A binder for this site on a bacterial integron gene cassette protein faced a mixed chemical problem. Arginines, leucines and an aspartate lay close together on the target's strands, with a histidine and prolines nearby. Covering such a surface means stripping water from greasy and charged groups alike, which tends to pay for the first and cost for the second.

The target sequence: MPKILSEPQQSLVSKLKSGAKLHHDLATGLFRLHDGPLRRSVHPATVQSLLAAGVMRKSLAGDCSLA

The starting design, a 93-residue helical minibinder: SEAEEEAKIEIIIDAFMMGVFKILAVVEKKGLTASSPETKKGARETAKEVHRLIKELGVSKEKVKERAVQEATFQIADRPENAEIWRKVLALL

Here is the predicted structure of the unmutated complex.
């Protein structure tokens, strides 16, 4: 884990640890979070920064998970 | 059917979200504000595209607005510094 995460980054990481699923929809470019019945888009900068930091990985199919 | 309308609304909400995230990327890159001409233009273009899709797909404008408010509310809670931009686009819907 990086030393310090922003509040949006920490919120996303916490949700993924709790079992939420994040998917990069390649048709729209949106990052879609599925947290139980809740469906939300995530600000792309949050996801991109976590990917760049190595905290998150993205599969070829677009599935984003904690590294 | 209800399932068909919800799928169409989702398409429109995706367009709304893409439009606002595009505005936010430009604002962040150039240090703009909600009042900047580029921001105002982006908001009008996003709203125009949403209205076009509502007409094309034949869905309830009120349901689209309700869903857009729900999405924006989450985004504002997540990044309060973006609240004025989300509200500006919502006001045009």
């Amino acid at each position: 884990m990086p030393k310090i995460l922003s509040e949006p980054q920490q919120s996303l990481v916490s949700k993924l640890k709790s079992g939420a699923k994040l998917h990069h929809d390649l048709a729209t470019g949106l990052f879609r979070l599925h947290d139980g019945p809740l469906r939300r888009s995530v600000h792309p900068a949050t996801v991109q920064s976590l990917l760049a930091a190595g905290v998150m990985r993205k599969s070829l199919a677009g599935d984003c998970s904690l590294a | 059917s209800e399932a068909e309308e919800e799928a169409k609304i989702e398409i429109i909400i995706d367009a709304f979200m893409m439009g606002v995230f595009k505005i936010l990327a430009v604002v962040e890159k150039k240090g703009l504000t909600a009042s900047s001409p580029e921001t105002k233009k982006g908001a009008r273009e996003t709203a125009k595209e949403v209205h076009r899709l509502i007409k094309e797909l034949g869905v309830s404008k009120e349901k689209v607005k309700e869903r857009a408010v729900q999405e924006a509310t989450f985004q504002i809670a997540d990044r309060p510094e973006n609240a004025e931009i989300w509200r500006k686009v919502l006001a045009l819907l």

None of these binders was made or tested, so every structure and binding effect here is a prediction. Each variant was built from, and compared with, the best design up to that point, called the reference.

## F21L and R79P

In the starting binder, Phe21 on helix 1 lay against the target's Leu30, Ser41, His43 and Pro44. The binder's loop residue Arg79 touched target Pro8 and His43 and hydrogen-bonded to Thr46. For the F21L and R79P variant, the interface was predicted to bind far worse. No reliable pose emerged. A smaller hydrophobic side chain, a lost hydrogen bond or a proline-stiffened loop could each have contributed.

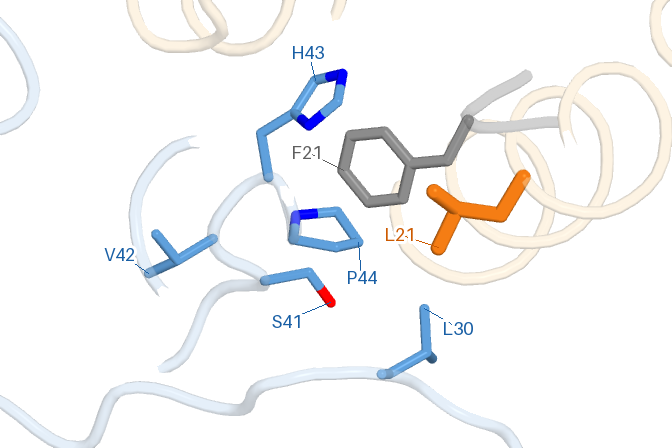
F21L beside target Leu30, Ser41, His43 and Pro44, with the old side chain gray, the new one orange and target residues blue. The close-ups each come from a single predicted structure, whose polar contacts are dashed; some don't hold up in repeat predictions, and the text doesn't count them.

## E28F and N82E

The binder's Glu28 had no lasting target contact, and its Asn82, on helix 4, only grazed target His43. With E28F and N82E made, recognition was expected to improve, and this variant became the reference. Phe28 made no lasting contact either, but Glu82 hydrogen-bonded to His43. Elsewhere, binder Glu71 engaged target Arg32, Arg40 and Ser41, while binder Phe21 and Arg79 lost some packing. The new polar contacts plausibly outweighed that loss.

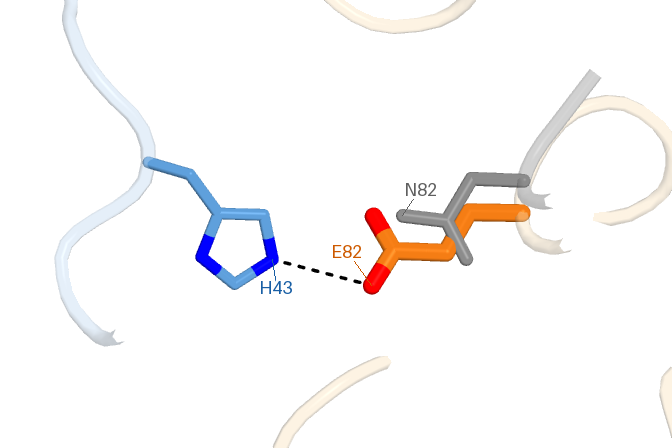
N82E next to the target's His43.

## E82N

E82N reverted the glutamate that bonded to target His43, leaving binder Phe28 in place. Relative to the reference, it was predicted to be strongly detrimental. Asn82 hardly reached His43, and although binder Arg79 regained target Pro8, binder Phe74 left target Leu38 and binder Asp78 lost its salt bridge to target Arg40. In this background, Glu82 seemed to steady more than its own contact.

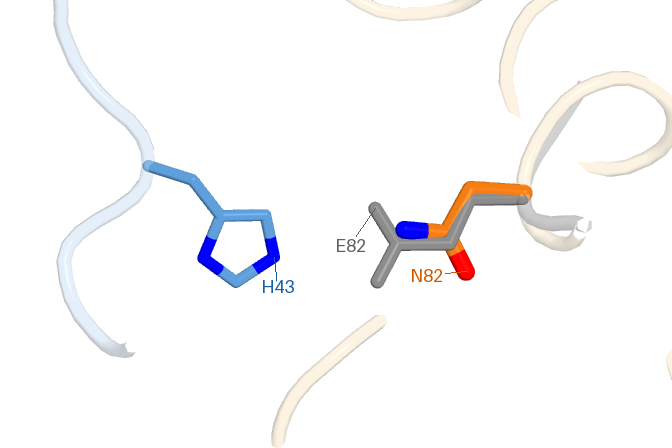
E82N next to the target's His43.

## Q75L

Gln75, on the binder's helix 3, hydrogen-bonded to the backbone of target Ser41. The complex bearing Q75L was modelled as looser than the reference. Leu75 rested against target His43 instead, and binder Glu71 stopped packing against target Arg40. A leucine side chain cannot hydrogen-bond, and its new contact probably did not repay the loss.

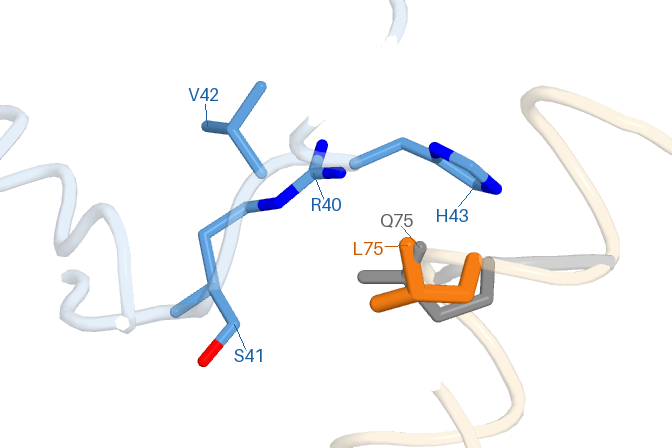
Q75L with target Arg40, Ser41, Val42 and His43.

## E10P, E71L and E82D

The binder's Glu10 and Glu71 both formed salt bridges with target Arg32, and Glu71 also met target Arg40 and the Ser41 backbone. Binder Glu82 bonded to target His43. With E10P, E71L and E82D, the interface was computed to bind far worse, and its geometry became uncertain. Losing both of Arg32's partners is a plausible cause, as is putting proline in a helix.

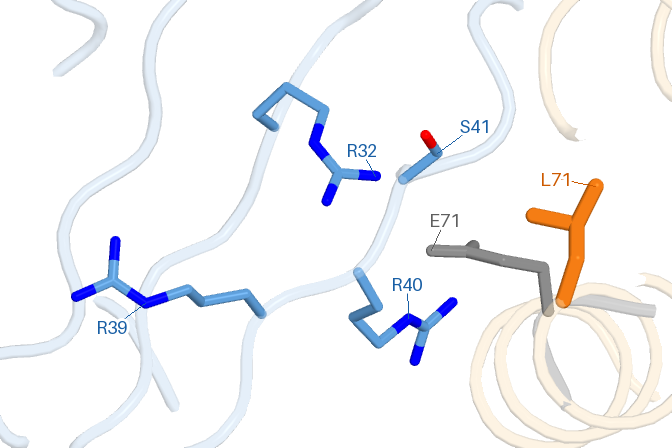
E71L laid onto the reference pose, near target Arg32, Arg39, Arg40 and Ser41.

## F21M

In the reference, the binder's Phe21 covered target Leu30, His43 and Pro44. Once F21M was made, predicted recognition deteriorated sharply. Met21 kept His43 and Pro44 but lost Leu30, and a new salt bridge from binder Glu10 to target Arg39 did not compensate. A broad, rigid ring apparently spanned this patch better than a flexible chain.

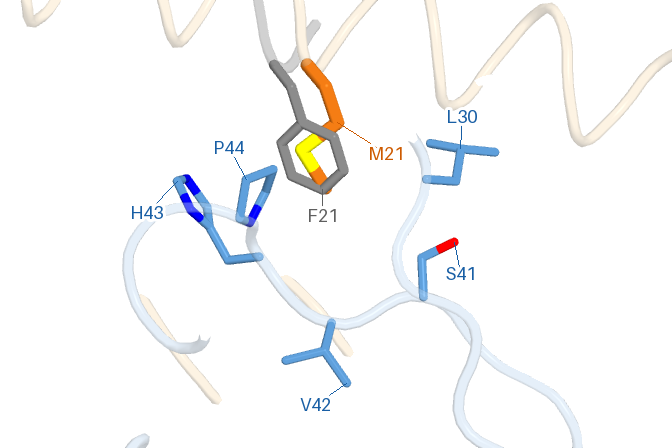
F21M facing target Leu30, His43 and Pro44.

## F74Q, Q75N and R79N

Binder Phe74 leaned on target Leu38 and Arg40, binder Gln75 bonded to the target's Ser41 backbone, and binder Arg79 reached target His43 and Thr46. Together, F74Q, Q75N and R79N were predicted to be highly detrimental. The binder could not be placed with confidence. The asparagines may have been too short to keep the hydrogen bonds, though their effect could not be separated from that of F74Q.

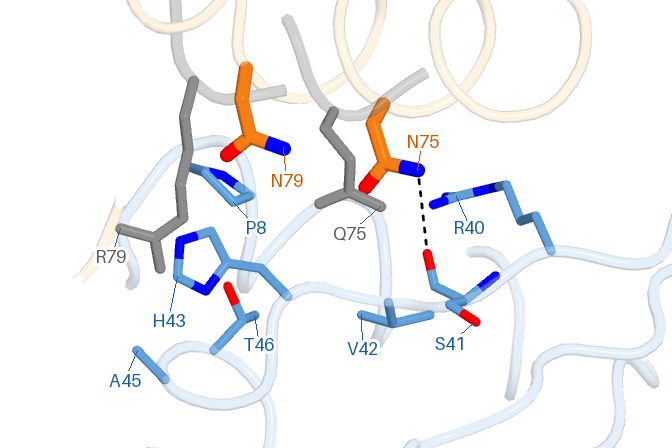
Q75N and R79N near target Pro8, Ser41, His43 and Thr46.

## M17G and E71D

The binder's Met17 sat against target Leu30, while its Glu71 tied together target Arg32, Arg40 and Ser41. The complex carrying M17G and E71D was expected to be much looser, and it had no trustworthy pose. Glycine removes packing and tends to weaken helices, while aspartate keeps the charge but shortens its reach. Either could have mattered.

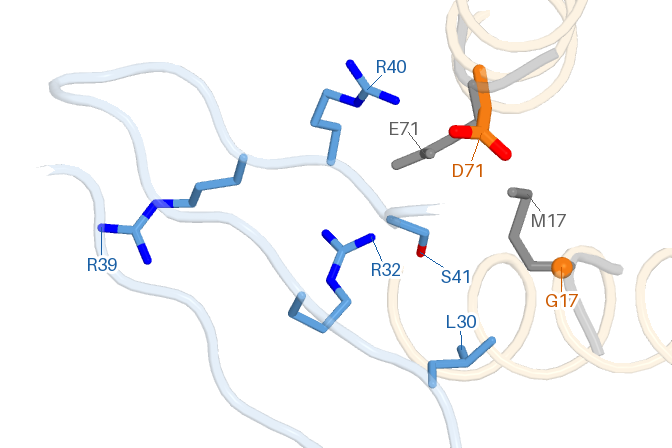
E71D and M17G overlaid on the reference pose, with target Leu30, Arg32, Arg40 and Ser41.

## E10A, F21Y and D78E

Binder Glu10 and Asp78 paired with target Arg32 and Arg40, respectively, and binder Phe21 covered target Leu30, His43 and Pro44. For the variant with E10A, F21Y and D78E, modelled binding was far worse. Without a dependable structure, the deleted charge, the added hydroxyl and the lengthened acid all remained suspects.

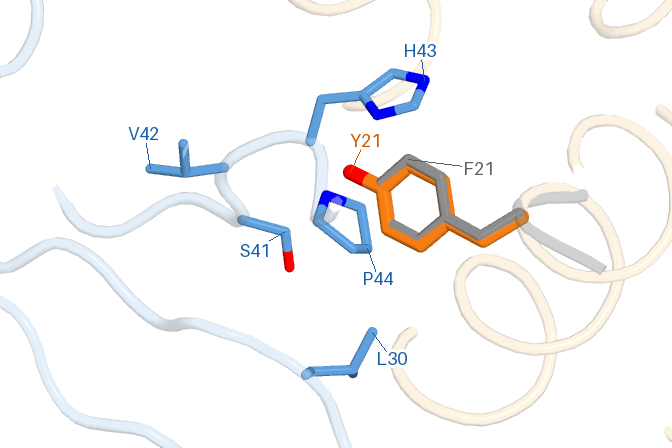
F21Y beside target Leu30, Ser41, His43 and Pro44.

## D14L

The binder's Asp14 touched target Thr28 and Leu30, close to the like charge of target Asp25. With D14L in place, recognition was predicted to deteriorate. Leu14 kept Thr28 and Leu30 and also reached target Arg32, while binder Phe21 regained target Ser41. These contacts did not explain the decline.

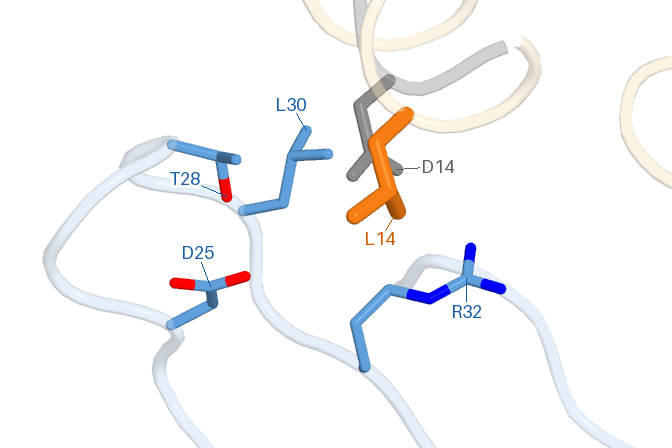
D14L among target Asp25, Thr28, Leu30 and Arg32.

## K40R, F74L and E82N

Lys40, on the binder's helix 2, had no persistent target contact. Binder Phe74 lay against target Leu38 and Arg40, and binder Glu82 bonded to target His43. The combination of K40R, F74L and E82N was predicted to be beneficial, and it became the reference.

The binder's new Arg40 had no persistent contact either, Leu74 touched only the target's Arg40, and Asn82 merely brushed His43. The contacts offered no reason for the gain, and no single mutation can claim it. Since E82N alone had fared so badly, its effect seemed to depend on the surrounding sequence.

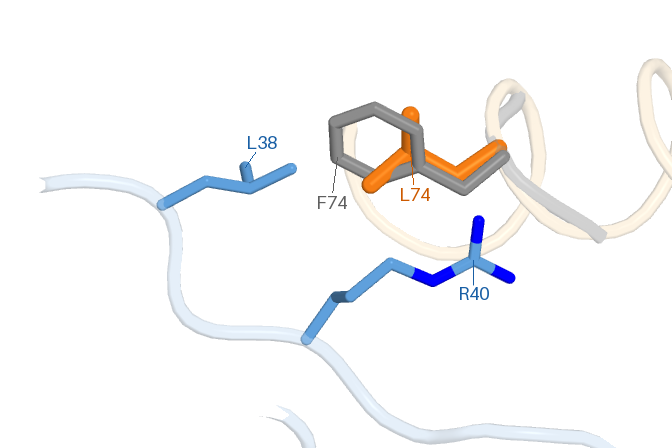
F74L alongside the target's Leu38 and Arg40.

## L74Q and R79K

Binder Leu74 now rested on target Arg40, and binder Arg79 still met target His43 and Thr46. The complex bearing L74Q and R79K was computed to be far looser, with no well-defined arrangement. Lysine keeps arginine's charge but lacks its flat hydrogen-bonding head, and glutamine is less greasy than leucine, so both positions may have suffered.

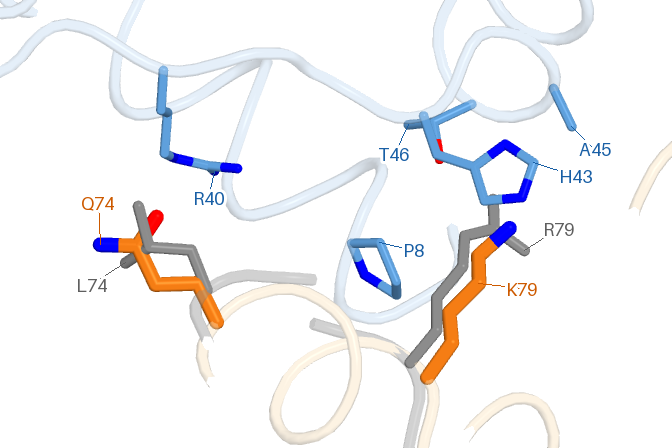
R79K and L74Q near target Pro8, Arg40, His43 and Thr46.

## E71Q, L74E and R79Y

The binder's Glu71 engaged target Arg32, Arg40 and Ser41, its Leu74 also touched that Arg40, and its Arg79 met target His43 and Thr46. For the E71Q, L74E and R79Y variant, the interface was predicted to bind much worse. No convincing pose was found. An acid offered to target Arg40 apparently could not rescue a binder stripped of both the Glu71 charge and Arg79, and it may have done harm itself.

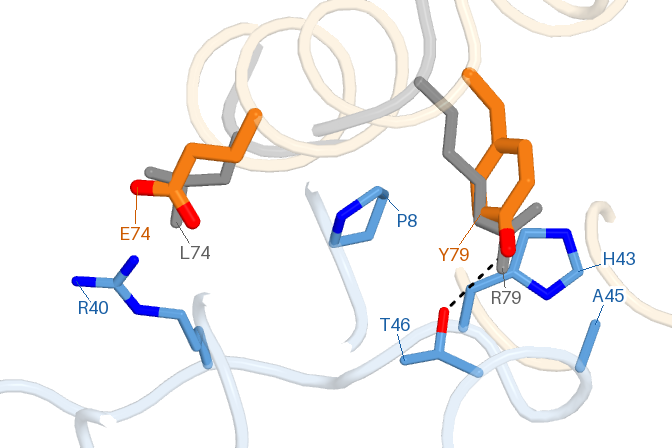
R79Y and L74E with target Pro8, Arg40, His43 and Thr46.

## F21N and E71K

Binder Phe21 spanned target Leu30, Ser41, His43 and Pro44, while binder Glu71 sat by target Arg32 and Arg40. After F21N and E71K, recognition was expected to deteriorate severely, and the binder's placement was unresolved. Asparagine probably covered the patch poorly, and lysine would have brought positive charge toward the arginines.

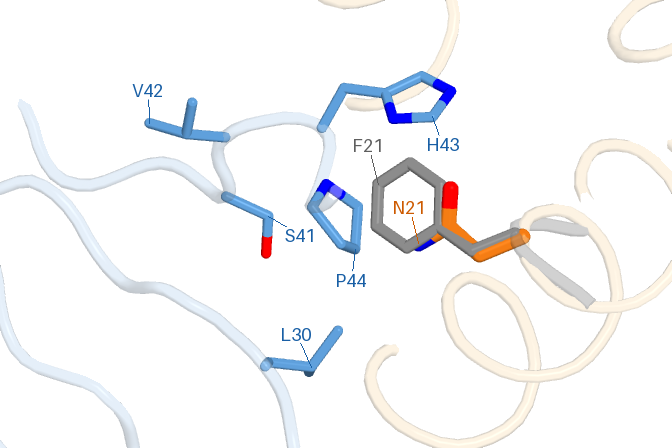
F21N laid onto the reference pose, facing target Leu30, Ser41, His43 and Pro44.

## E71A

E71A alone removed the binder side chain that salt-bridged target Arg32, lay along target Arg40 and hydrogen-bonded to the target's Ser41 backbone. Compared with the reference, it was predicted to be very detrimental, and no credible pose remained. This suggested that Glu71 was an anchor in its own right, consistent with every combination that had replaced it.

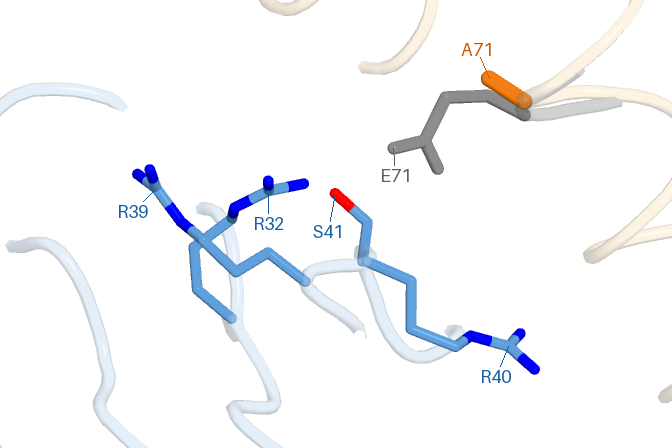
E71A overlaid on the reference pose, near target Arg32, Arg39, Arg40 and Ser41.

## M17V

The binder's Met17 packed against target Leu30. With M17V, the modelled complex was far looser than the reference and lacked a reliable geometry. Valine is hydrophobic too, but it is shorter and branches near the backbone, so it may have both fallen short of Leu30 and suited the helix less well.

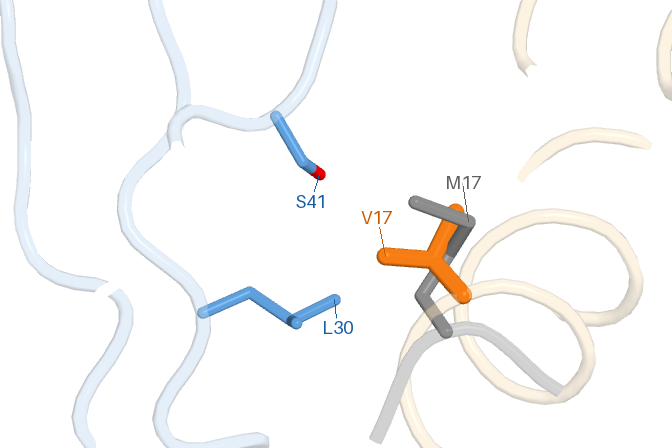
M17V beside the target's Leu30 and Ser41.

## D14M

Binder Asp14 still touched target Thr28 and Leu30, near target Asp25. For the D14M variant, the interface was predicted to bind far worse. Met14 kept the same packing partners, leaving the drop unexplained by contacts. Taken with D14L, this hinted that the position preferred aspartate to a greasy side chain despite the neighboring charge.

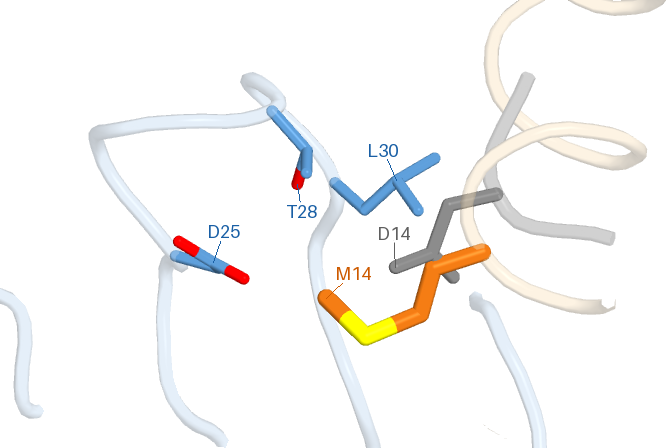
D14M among target Asp25, Thr28 and Leu30.

## E6A

Glu6, on the binder's helix 1, had no stable contact with the target. With E6A made, recognition was predicted to improve, and the mutation was kept. Ala6 made no stable contact either, so any benefit was presumably indirect, perhaps through alanine's strong preference for helices.

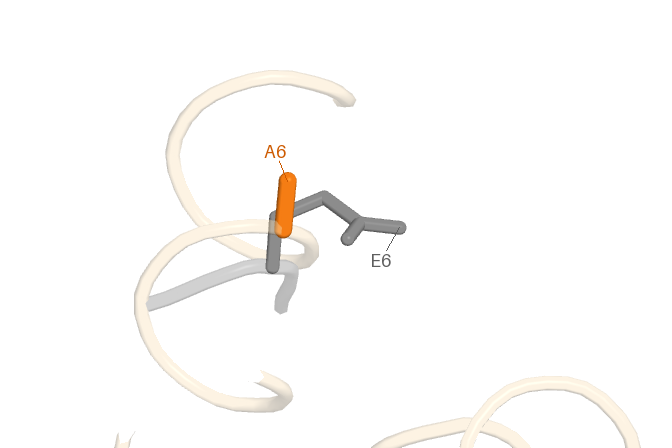
E6A on the binder, with no target residue near enough to draw.

## What the predictions favored

The E6A variant was the best design overall, with a confidently modelled interface and far better predicted binding than the start. It carried E6A, E28F, K40R and F74L, while position 82 had returned to asparagine.

Its sequence: SEAEEAAKIEIIIDAFMMGVFKILAVVFKKGLTASSPETRKGARETAKEVHRLIKELGVSKEKVKERAVQEATLQIADRPENAEIWRKVLALL

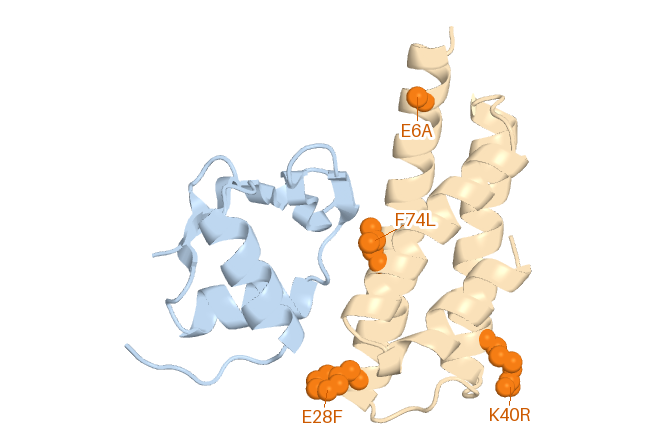
The final complex, with the target pale blue, the binder pale orange and side chains that differ from the start as orange spheres.

On helix 1, the predictions favored hydrophobic cover for target Leu30: a long side chain such as methionine at binder position 17, and a phenyl ring at 21 that also reached target His43 and Pro44. Binder Met18 shared the Leu30 patch but was never varied.

On helix 3, they favored glutamate at 71, to pair with target Arg32 and bond to the Ser41 backbone, and glutamine at 75 for that same backbone. The best design also had acids at 10 and 78 facing the target's arginines, leucine at 74 against target Arg40, and arginine at 79 bonding to target Thr46, though these were only varied in combination. The value of glutamate at 82 appeared to depend on context.

The changes to avoid, by these predictions, were shortening Met17, replacing Phe21 or Glu71, and making binder position 14 or 75 greasy. In the models, this target wanted hydrophobic packing around Leu30 and polar partners for its arginines and strand backbone.